# Designing an antibody Fv against a STAS/SEC14 domain-containing protein

The target, a STAS/SEC14 domain-containing protein from Alphaproteobacteria: MLTIIPESDAVIAFEIDGRIDKDDVERVIAVVDTKLTERPGALSILVIVREVGMFTPAAIARDLQYSLGRFRDLSRFRRVAVVTDKSWVRSLVGLQDLAMPLVDIKAFALADDDIARLWVKNGNPAATF

The starting Fv, numbered sequentially along its heavy (H:) and light (L:) chains: VH: EVQLVESGGGLVQPGGSLRLSCAASGFDIFEDDIHWVRQAPGKGLEWVASINTLFRYTSYADSVKGRFTISADTSKNTAYLQMNSLRAEDTAVYYCARFDVTAFDYWGQGTLVTVSS VL: DIQMTQSPSSLSASVGDRVTITCRASQSIDDYLAWYQQKPGKAPKLLIYSASTLQSGVPSRFSGSRSGTDFTLTISSLQPEDFATYYCQQVDNDPLTFGQGTKVEIK

This is the structural model for those sequences.
């Protein structure tokens, strides 16, 4: 299940806790597209991963690659915080990120959720470029 | 060919320090997680620490937290384990291993650390 | 922390025997479990990942299965080179944890 979290106008936040379906992915894409259309300037992403209900890392990597390919204007993103205790999620996301060299990406333990939220909000926008 | 080669083990007194190295070849440590796993003589495997340099993420077992520091030099394709305030219970063979999303698929040969008066 | 309880601690078997080793996770880890073989003085070797998928180059006499939080490594016909210690490991959640090991000895 994927839950969109209200955070701020410049931060797209969501939580993954269990299986993700096509409708979940489309909901995230719609939120991202709306923010890209309605706002100038940099956007940041906060994703909290508690549980993932997918069966294989290869299938998850393929679904993630597809989902990342659905976002337009990837150059508008500055920070991505990945909050998880799932060791394999961090390993998988690292392989996917080779195509996004301008994005400042960082992982956090679930216990550091508050630090991750501050990091995506309170960074110096000029310093992150 | 993927290879991991540990070095820096030896005999050290309690309270001492030692730095282990894990030289990687056949892959780029910037793109993969490197872990340290230890095995006390006649005992099982114990995870010690991990580093992901891309995500700037490190984590430690509770038994070593505050005493050990994992780091990496991506220009040398090498990971390190700085071990401070060593105790007799830290005596073990220390392996470095690559985490390939689902498992430790490549391991080094191990380096022995002996903490003894 | 996820505790991995492995049984038995040791077993004696003859060449040709079917050997079964069990590992239980203290909570759900889905299929994020690996099995390793370790011979004396050597590093562990990956046998099985994702609970049931054989690593490349591992003989087909090795198999893995899952039932809920119970995981099983099976050697269908034990060979002389299979006398070793076997470890399970969960790779779902930090900290990554191993079972205590199962020593398979010649009878």
């Amino acid at each position: 299940m994927l839950t969109i979290i209200p955070e701020s106008d410049a931060v797209i936040a969501f939580e993954i806790d269990g299986r993700i379906d096509k409708d979940d992915v489309e909901r995230v894409i719609a939120v991202v597209d709306t923010k890209l259309t309605e706002r100038p300037g940099a956007l940041s992403i906060l994703v909290i991963v508690r549980e993932v209900g997918m069966f294989t890392p290869a299938a998850i990597a393929r679904d993630l690659q597809y989902s990342l390919g659905r976002f337009r204007d990837l150059s508008r993103f500055r920070r991505v915080a990945v909050v998880t205790d799932k060791s394999w999620v961090r390993s998988l996301v690292g392989l996917q990120d080779l195509a996004m060299p301008l994005v400042d990406i960082k992982a956090f333990a679930l216990a550091d959720d508050d630090i991750a939220r501050l990091w995506v909000k309170n960074g110096n926008p000029a310093a992150t470029f | 060919e993927v290879q991991l080669v540990e070095s820096g083990g030896g005999l050290v007194q309690p309270g001492g320090s030692l730095r282990l190295s894990c030289a990687a070849s056949g892959f780029d440590i910037f793109e993969d997680d490197i872990h340290w796993v230890r095995q006390a003589p006649g005992k099982g495997l114990e995870w010690v620490a991990s580093i992901n340099t891309l995500f700037r993420y490190t984590s430690y077992a509770d038994s070593v937290k505050g005493r050990f520091t994992i780091s990496a030099d991506t220009s040398k394709n090498t990971a390190y384990l700085q071990m401070n305030s060593l105790r007799a219970e830290d005596t073990a063979v220390y392996y470095c291993a690559r985490f390939d999303v689902t498992a430790f698929d490549y391991w080094g040969q191990g380096t022995l650390v002996t903490v003894s008066s | 922390d996820i505790q991995m309880t492995q049984s038995p601690s040791s077993l004696s078997a003859s060449v040709g025997d079917r050997v079964t080793i069990t590992c239980r996770a203290s909570q759900s880890i889905d299929d994020y479990l690996a099995w390793y073989q370790q011979k004396p003085g050597k590093a562990p070797k990956l046998l099985i990942y994702s609970a049931s998928t054989l690593q490349s180059g591992v003989p087909s006499r090795f198999s893995g299965s899952r039932s809920g939080t119970d995981f099983t490594l099976t050697i269908s016909s034990l060979q002389p080179e299979d006398f070793a210690t076997y470890y399970c490991q969960q790779v779902d959640n930090d900290p990554l944890t191993f079972g205590q090991g199962t020593k398979v000895e010649i009878k």

Every structure and binding effect described here was computed, not measured.

Candidate 1 combined H:N52W/L:Y32M/L:N93E. In the starting design, the first template, H:Asn52 grazed target Arg90, L:Tyr32 lay against target Pro57 and Trp88, and L:Asn93 met target Asp85 and Lys86, hydrogen-bonding to the lysine. The calculation suggested poorer binding, and the template stayed. No reliable pose emerged, and no single change could be blamed.

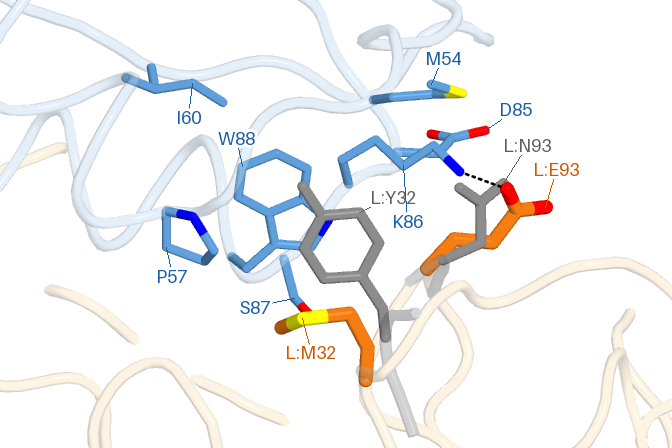
L:Y32M and L:N93E near target Pro57, Asp85, Lys86 and Trp88, with old side chains gray, new ones orange and target residues blue. These views use one predicted model apiece and draw its polar contacts as dashes; a bond that most other predictions lack is treated as absent in the text.

Candidate 2 made H:D32V in CDR-H1, where the aspartate had no lasting target contact. With valine in place, predicted affinity fell, and the change was dropped. The complex was too uncertain for its contacts to explain why.

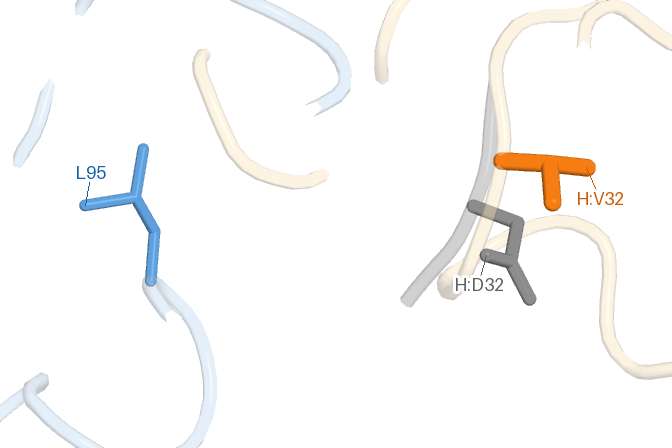
H:D32V beside target Leu95.

Candidate 3 made H:F55I in CDR-H2. The phenylalanine had rested against target Arg90, Val93, Gly94, Ile105 and Ala107, sharing a backbone hydrogen bond with the alanine. The predicted consequence was greatly strengthened binding, and this became the template. Isoleucine kept that bond and the packing against target Arg90 and Ala107, while H:Asp33 settled against target Ser91 and L:Asp94 against target Asp85. A smaller aliphatic side chain may have let the whole Fv seat better than the ring allowed.

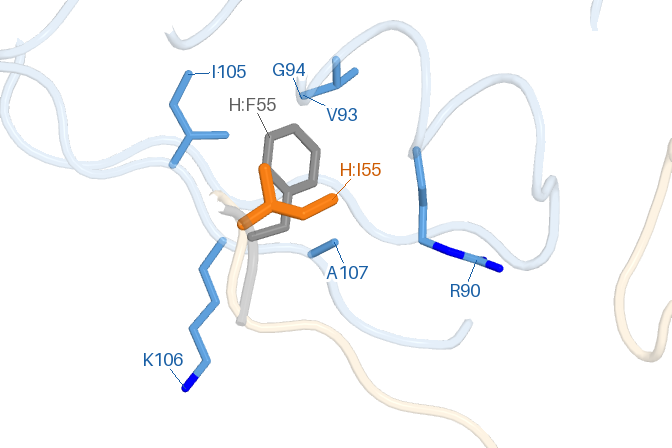
H:F55I among target Arg90, Val93, Gly94, Ile105 and Ala107.

Candidate 4 made H:Y57P, replacing a CDR-H2 tyrosine that spanned target Arg90, Ala107, Phe108 and Ala109. The variant was expected to bind far less tightly than the template and was discarded. It could not be placed with confidence. Proline lacks both the broad ring and a backbone NH, so it probably sacrificed packing and may have distorted the loop.

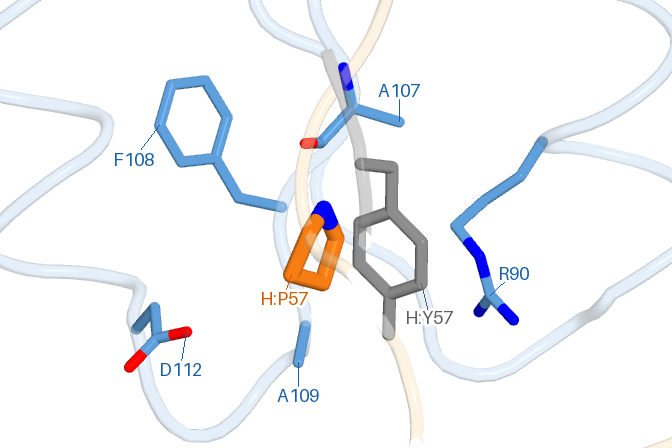
H:Y57P near target Arg90, Ala107, Phe108 and Ala109.

Candidate 5 made L:Y32I in CDR-L1. The tyrosine had leaned on target Pro57 and Trp88 and hydrogen-bonded to the backbone of target Phe55. Modelled binding was on par with the template, which was retained. Isoleucine kept only the tryptophan contact, while H:Tyr57 gained a hydrogen bond to target Arg90 and H:Phe99 packed against target Trp88. These gains may have offset the losses.

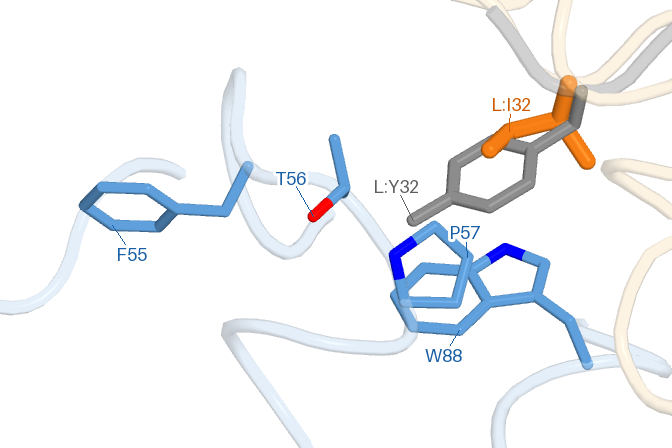
L:Y32I beside target Phe55, Pro57 and Trp88.

Candidate 6 combined H:R56V/L:Y32V/L:D94Y. H:Arg56 had formed a salt bridge with target Asp104 and lain along target Lys106, while L:Tyr32 met target Phe55, Pro57 and Trp88. L:Asp94 had paired with target Arg90 and hydrogen-bonded to target Ser87 and the Asp85 backbone. Introducing these changes brought a steep decline in predicted binding, and none was kept. No dependable pose resulted. Removing the salt bridges was a plausible cause, though the changes could not be separated.

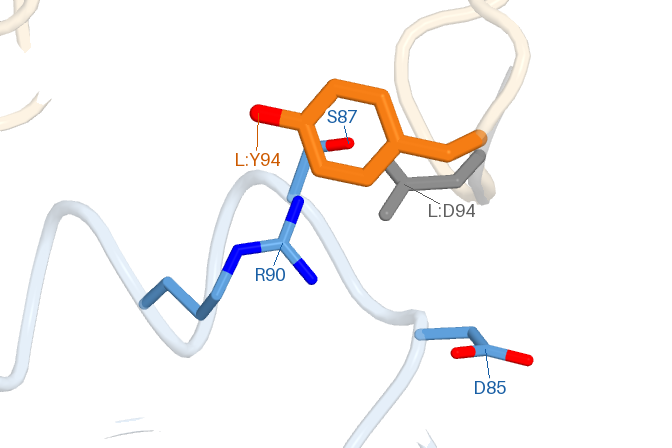
L:D94Y overlaid on the template's pose, with target Asp85, Ser87 and Arg90.

Candidate 7 made L:D92L in CDR-L3. Although near the like charge of target Glu51, the aspartate had formed a salt bridge with target Lys86 and a hydrogen bond to target Trp88. The calculation suggested much poorer binding, so aspartate stayed. The new contacts were uncertain, but leucine's side chain can make neither polar interaction, and that loss probably outweighed any relief from repulsion.

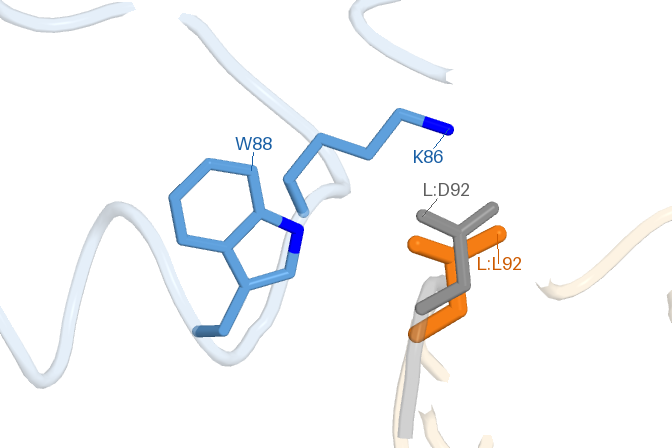
L:D92L beside target Lys86 and Trp88.

Candidate 8 made L:N93R, where the asparagine had rested on target Asp85. With arginine in place, predicted affinity held, and the template stood. Arginine formed a salt bridge with target Glu51 but also pressed against the positive target Lys86, so attraction and repulsion may have cancelled. Next door, L:Asp94 lost its packing and charge conflict with target Asp85 and gained a backbone hydrogen bond to target Ser87.

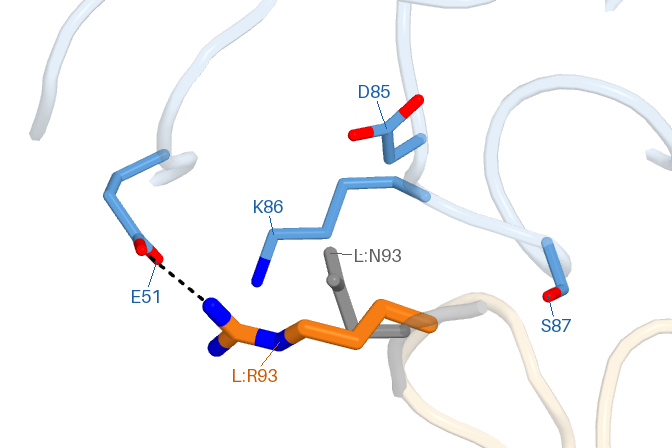
L:N93R among target Glu51, Asp85, Lys86 and Ser87.

Candidate 9 made H:D100E in CDR-H3, where the aspartate had only brushed target Ser91. The computed consequence was strengthened binding, and the change was carried forward. Glutamate, one methylene longer, lightly touched target Ser91 and Leu95, while H:Val101 lost its packing against target Trp88. These contacts did not readily explain the gain.

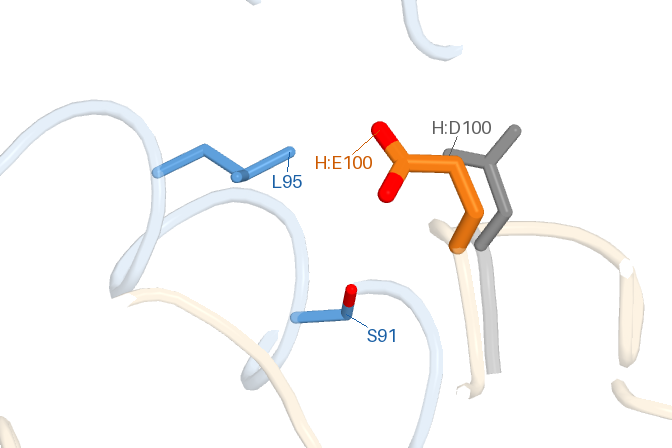
H:D100E near target Ser91 and Leu95.

Candidate 10 made L:Y32F, removing the hydroxyl from the tyrosine that met target Phe55, Pro57 and Trp88. The variant was expected to bind about as well as the template and was not adopted. Phenylalanine preserved the packing without the hydrogen bond, suggesting that the bond mattered little. H:Val101 also lost its packing against target Pro57.

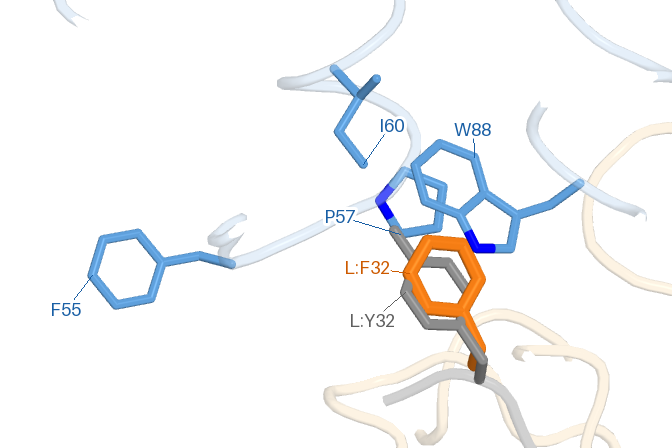
L:Y32F beside target Phe55, Pro57, Ile60 and Trp88.

Candidate 11 made H:I29V at a CDR-H1 position with no persistent target contact. Modelled binding roughly matched the template, so isoleucine remained. Valine also stayed clear of the target, probably explaining why trimming a methyl group had little effect.

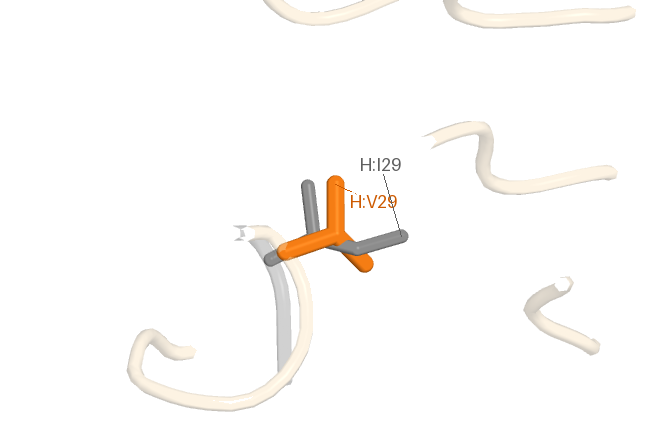
H:I29V, with no target residue close enough to draw.

Candidate 12 made L:D94H. The aspartate had shared a backbone hydrogen bond with target Asp85 despite their like charges, hydrogen-bonded to target Ser87 and formed a salt bridge with target Arg90. Introducing histidine gave a large decline in predicted binding, and it was rejected. No trustworthy pose was found. Histidine is bulkier and lacks the negative charge, so losing the arginine pairing was a likely cause, consistent with candidate 6.

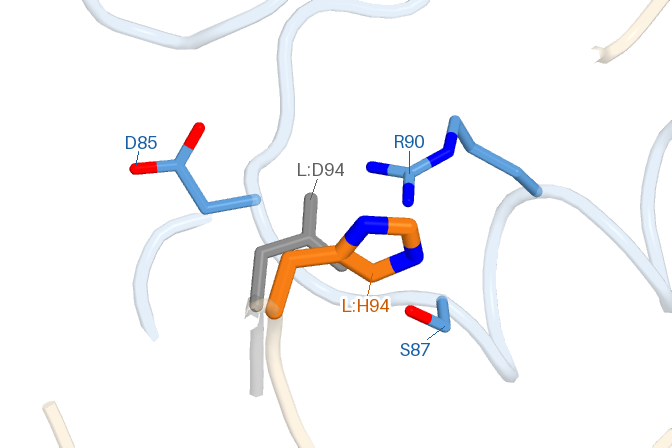
L:D94H overlaid on the template's pose, with target Asp85, Ser87 and Arg90.

Candidate 13 combined H:E31Y/H:D32Y/L:Y32F. Both acidic residues had only skimmed target Leu95, while L:Tyr32 met target Phe55, Pro57 and Trp88. The calculation suggested better binding, and all three changes entered the template. H:Tyr32 packed against target Leu95, H:Tyr31 grazed target Gly94 and Leu95, and L:Phe32 stayed against target Pro57 and Trp88, while H:Leu54 lost its packing against target Gly94. Since L:Y32F alone had been neutral, the tyrosines plausibly helped by offering the leucine a less polar surface, although neither was tested alone.

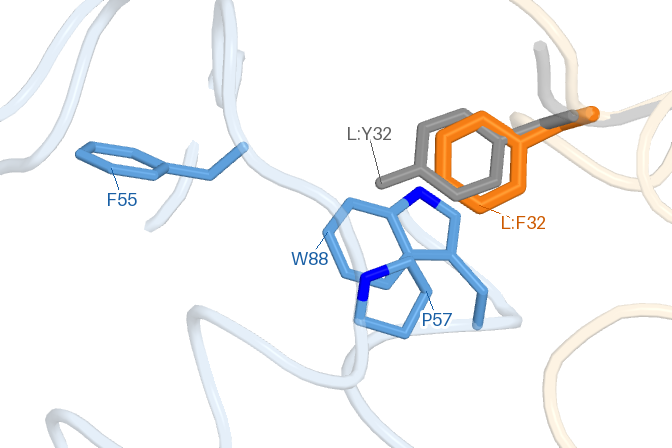
L:Y32F with target Phe55, Pro57 and Trp88.

Candidate 14 made H:I55L. The isoleucine had touched target Arg90 and Ala107, with a backbone hydrogen bond to the latter. With leucine in place, predicted affinity rose, and this became the template. Leucine kept those contacts and also reached target Val93 and Ile105. H:Arg56 gained a hydrogen bond to the target Ile105 backbone, H:Tyr57 packed against target Ala109, and L:Asp92 paired backbones with target Ser87. Branching farther from the backbone may have let leucine fill this patch without phenylalanine's bulk.

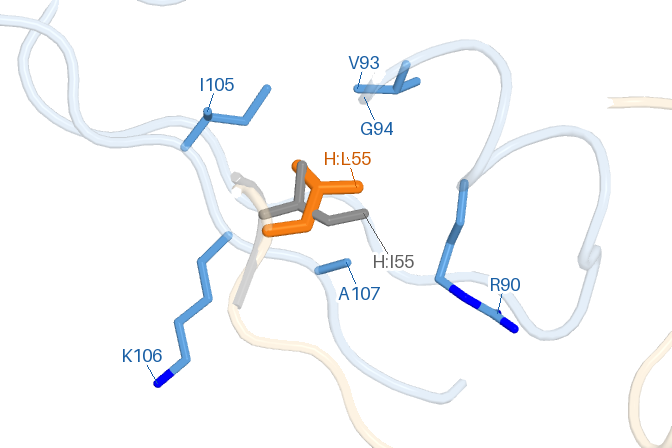
H:I55L among target Arg90, Val93, Gly94, Ile105 and Ala107.

The best design was candidate 14, carrying H:E31Y/H:D32Y/H:F55L/H:D100E/L:Y32F. It had a confidently modelled interface and was predicted to bind far better than the start.

Its sequence: VH: EVQLVESGGGLVQPGGSLRLSCAASGFDIFYYDIHWVRQAPGKGLEWVASINTLLRYTSYADSVKGRFTISADTSKNTAYLQMNSLRAEDTAVYYCARFEVTAFDYWGQGTLVTVSS VL: DIQMTQSPSSLSASVGDRVTITCRASQSIDDFLAWYQQKPGKAPKLLIYSASTLQSGVPSRFSGSRSGTDFTLTISSLQPEDFATYYCQQVDNDPLTFGQGTKVEIK

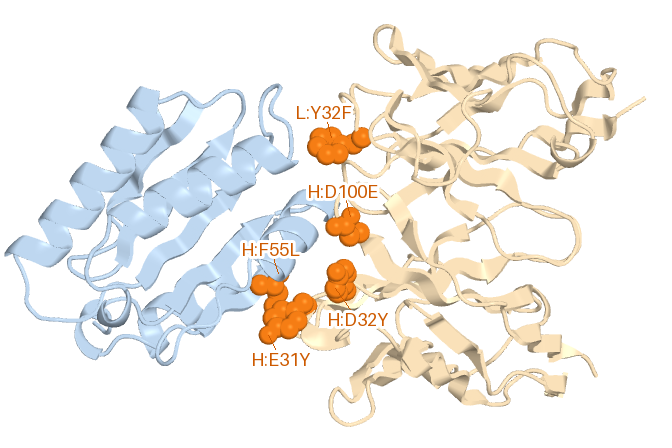
The final complex, with the target pale blue, the binder pale orange and side chains that differ from the start as orange spheres.

In CDR-H2, the predictions favored an aliphatic side chain at H:55, with leucine ahead of isoleucine and isoleucine well ahead of phenylalanine. Beside it, the best design kept H:Tyr57 across target Arg90 and Ala107 to Ala109, and H:Arg56 paired with target Asp104. In CDR-L3, the predictions favored aspartates at L:92 and L:94, facing target Lys86 and Arg90. Near target Leu95, they favored glutamate at H:100 and, within a combined change, tyrosines at H:31 and H:32. H:Phe99 and H:Val101 packed around target Ser91 but were never varied. L:32 tolerated phenylalanine or isoleucine, and L:93 tolerated arginine. The changes to avoid were proline at H:57, valine at H:32, and bulkier, uncharged replacements for either CDR-L3 aspartate.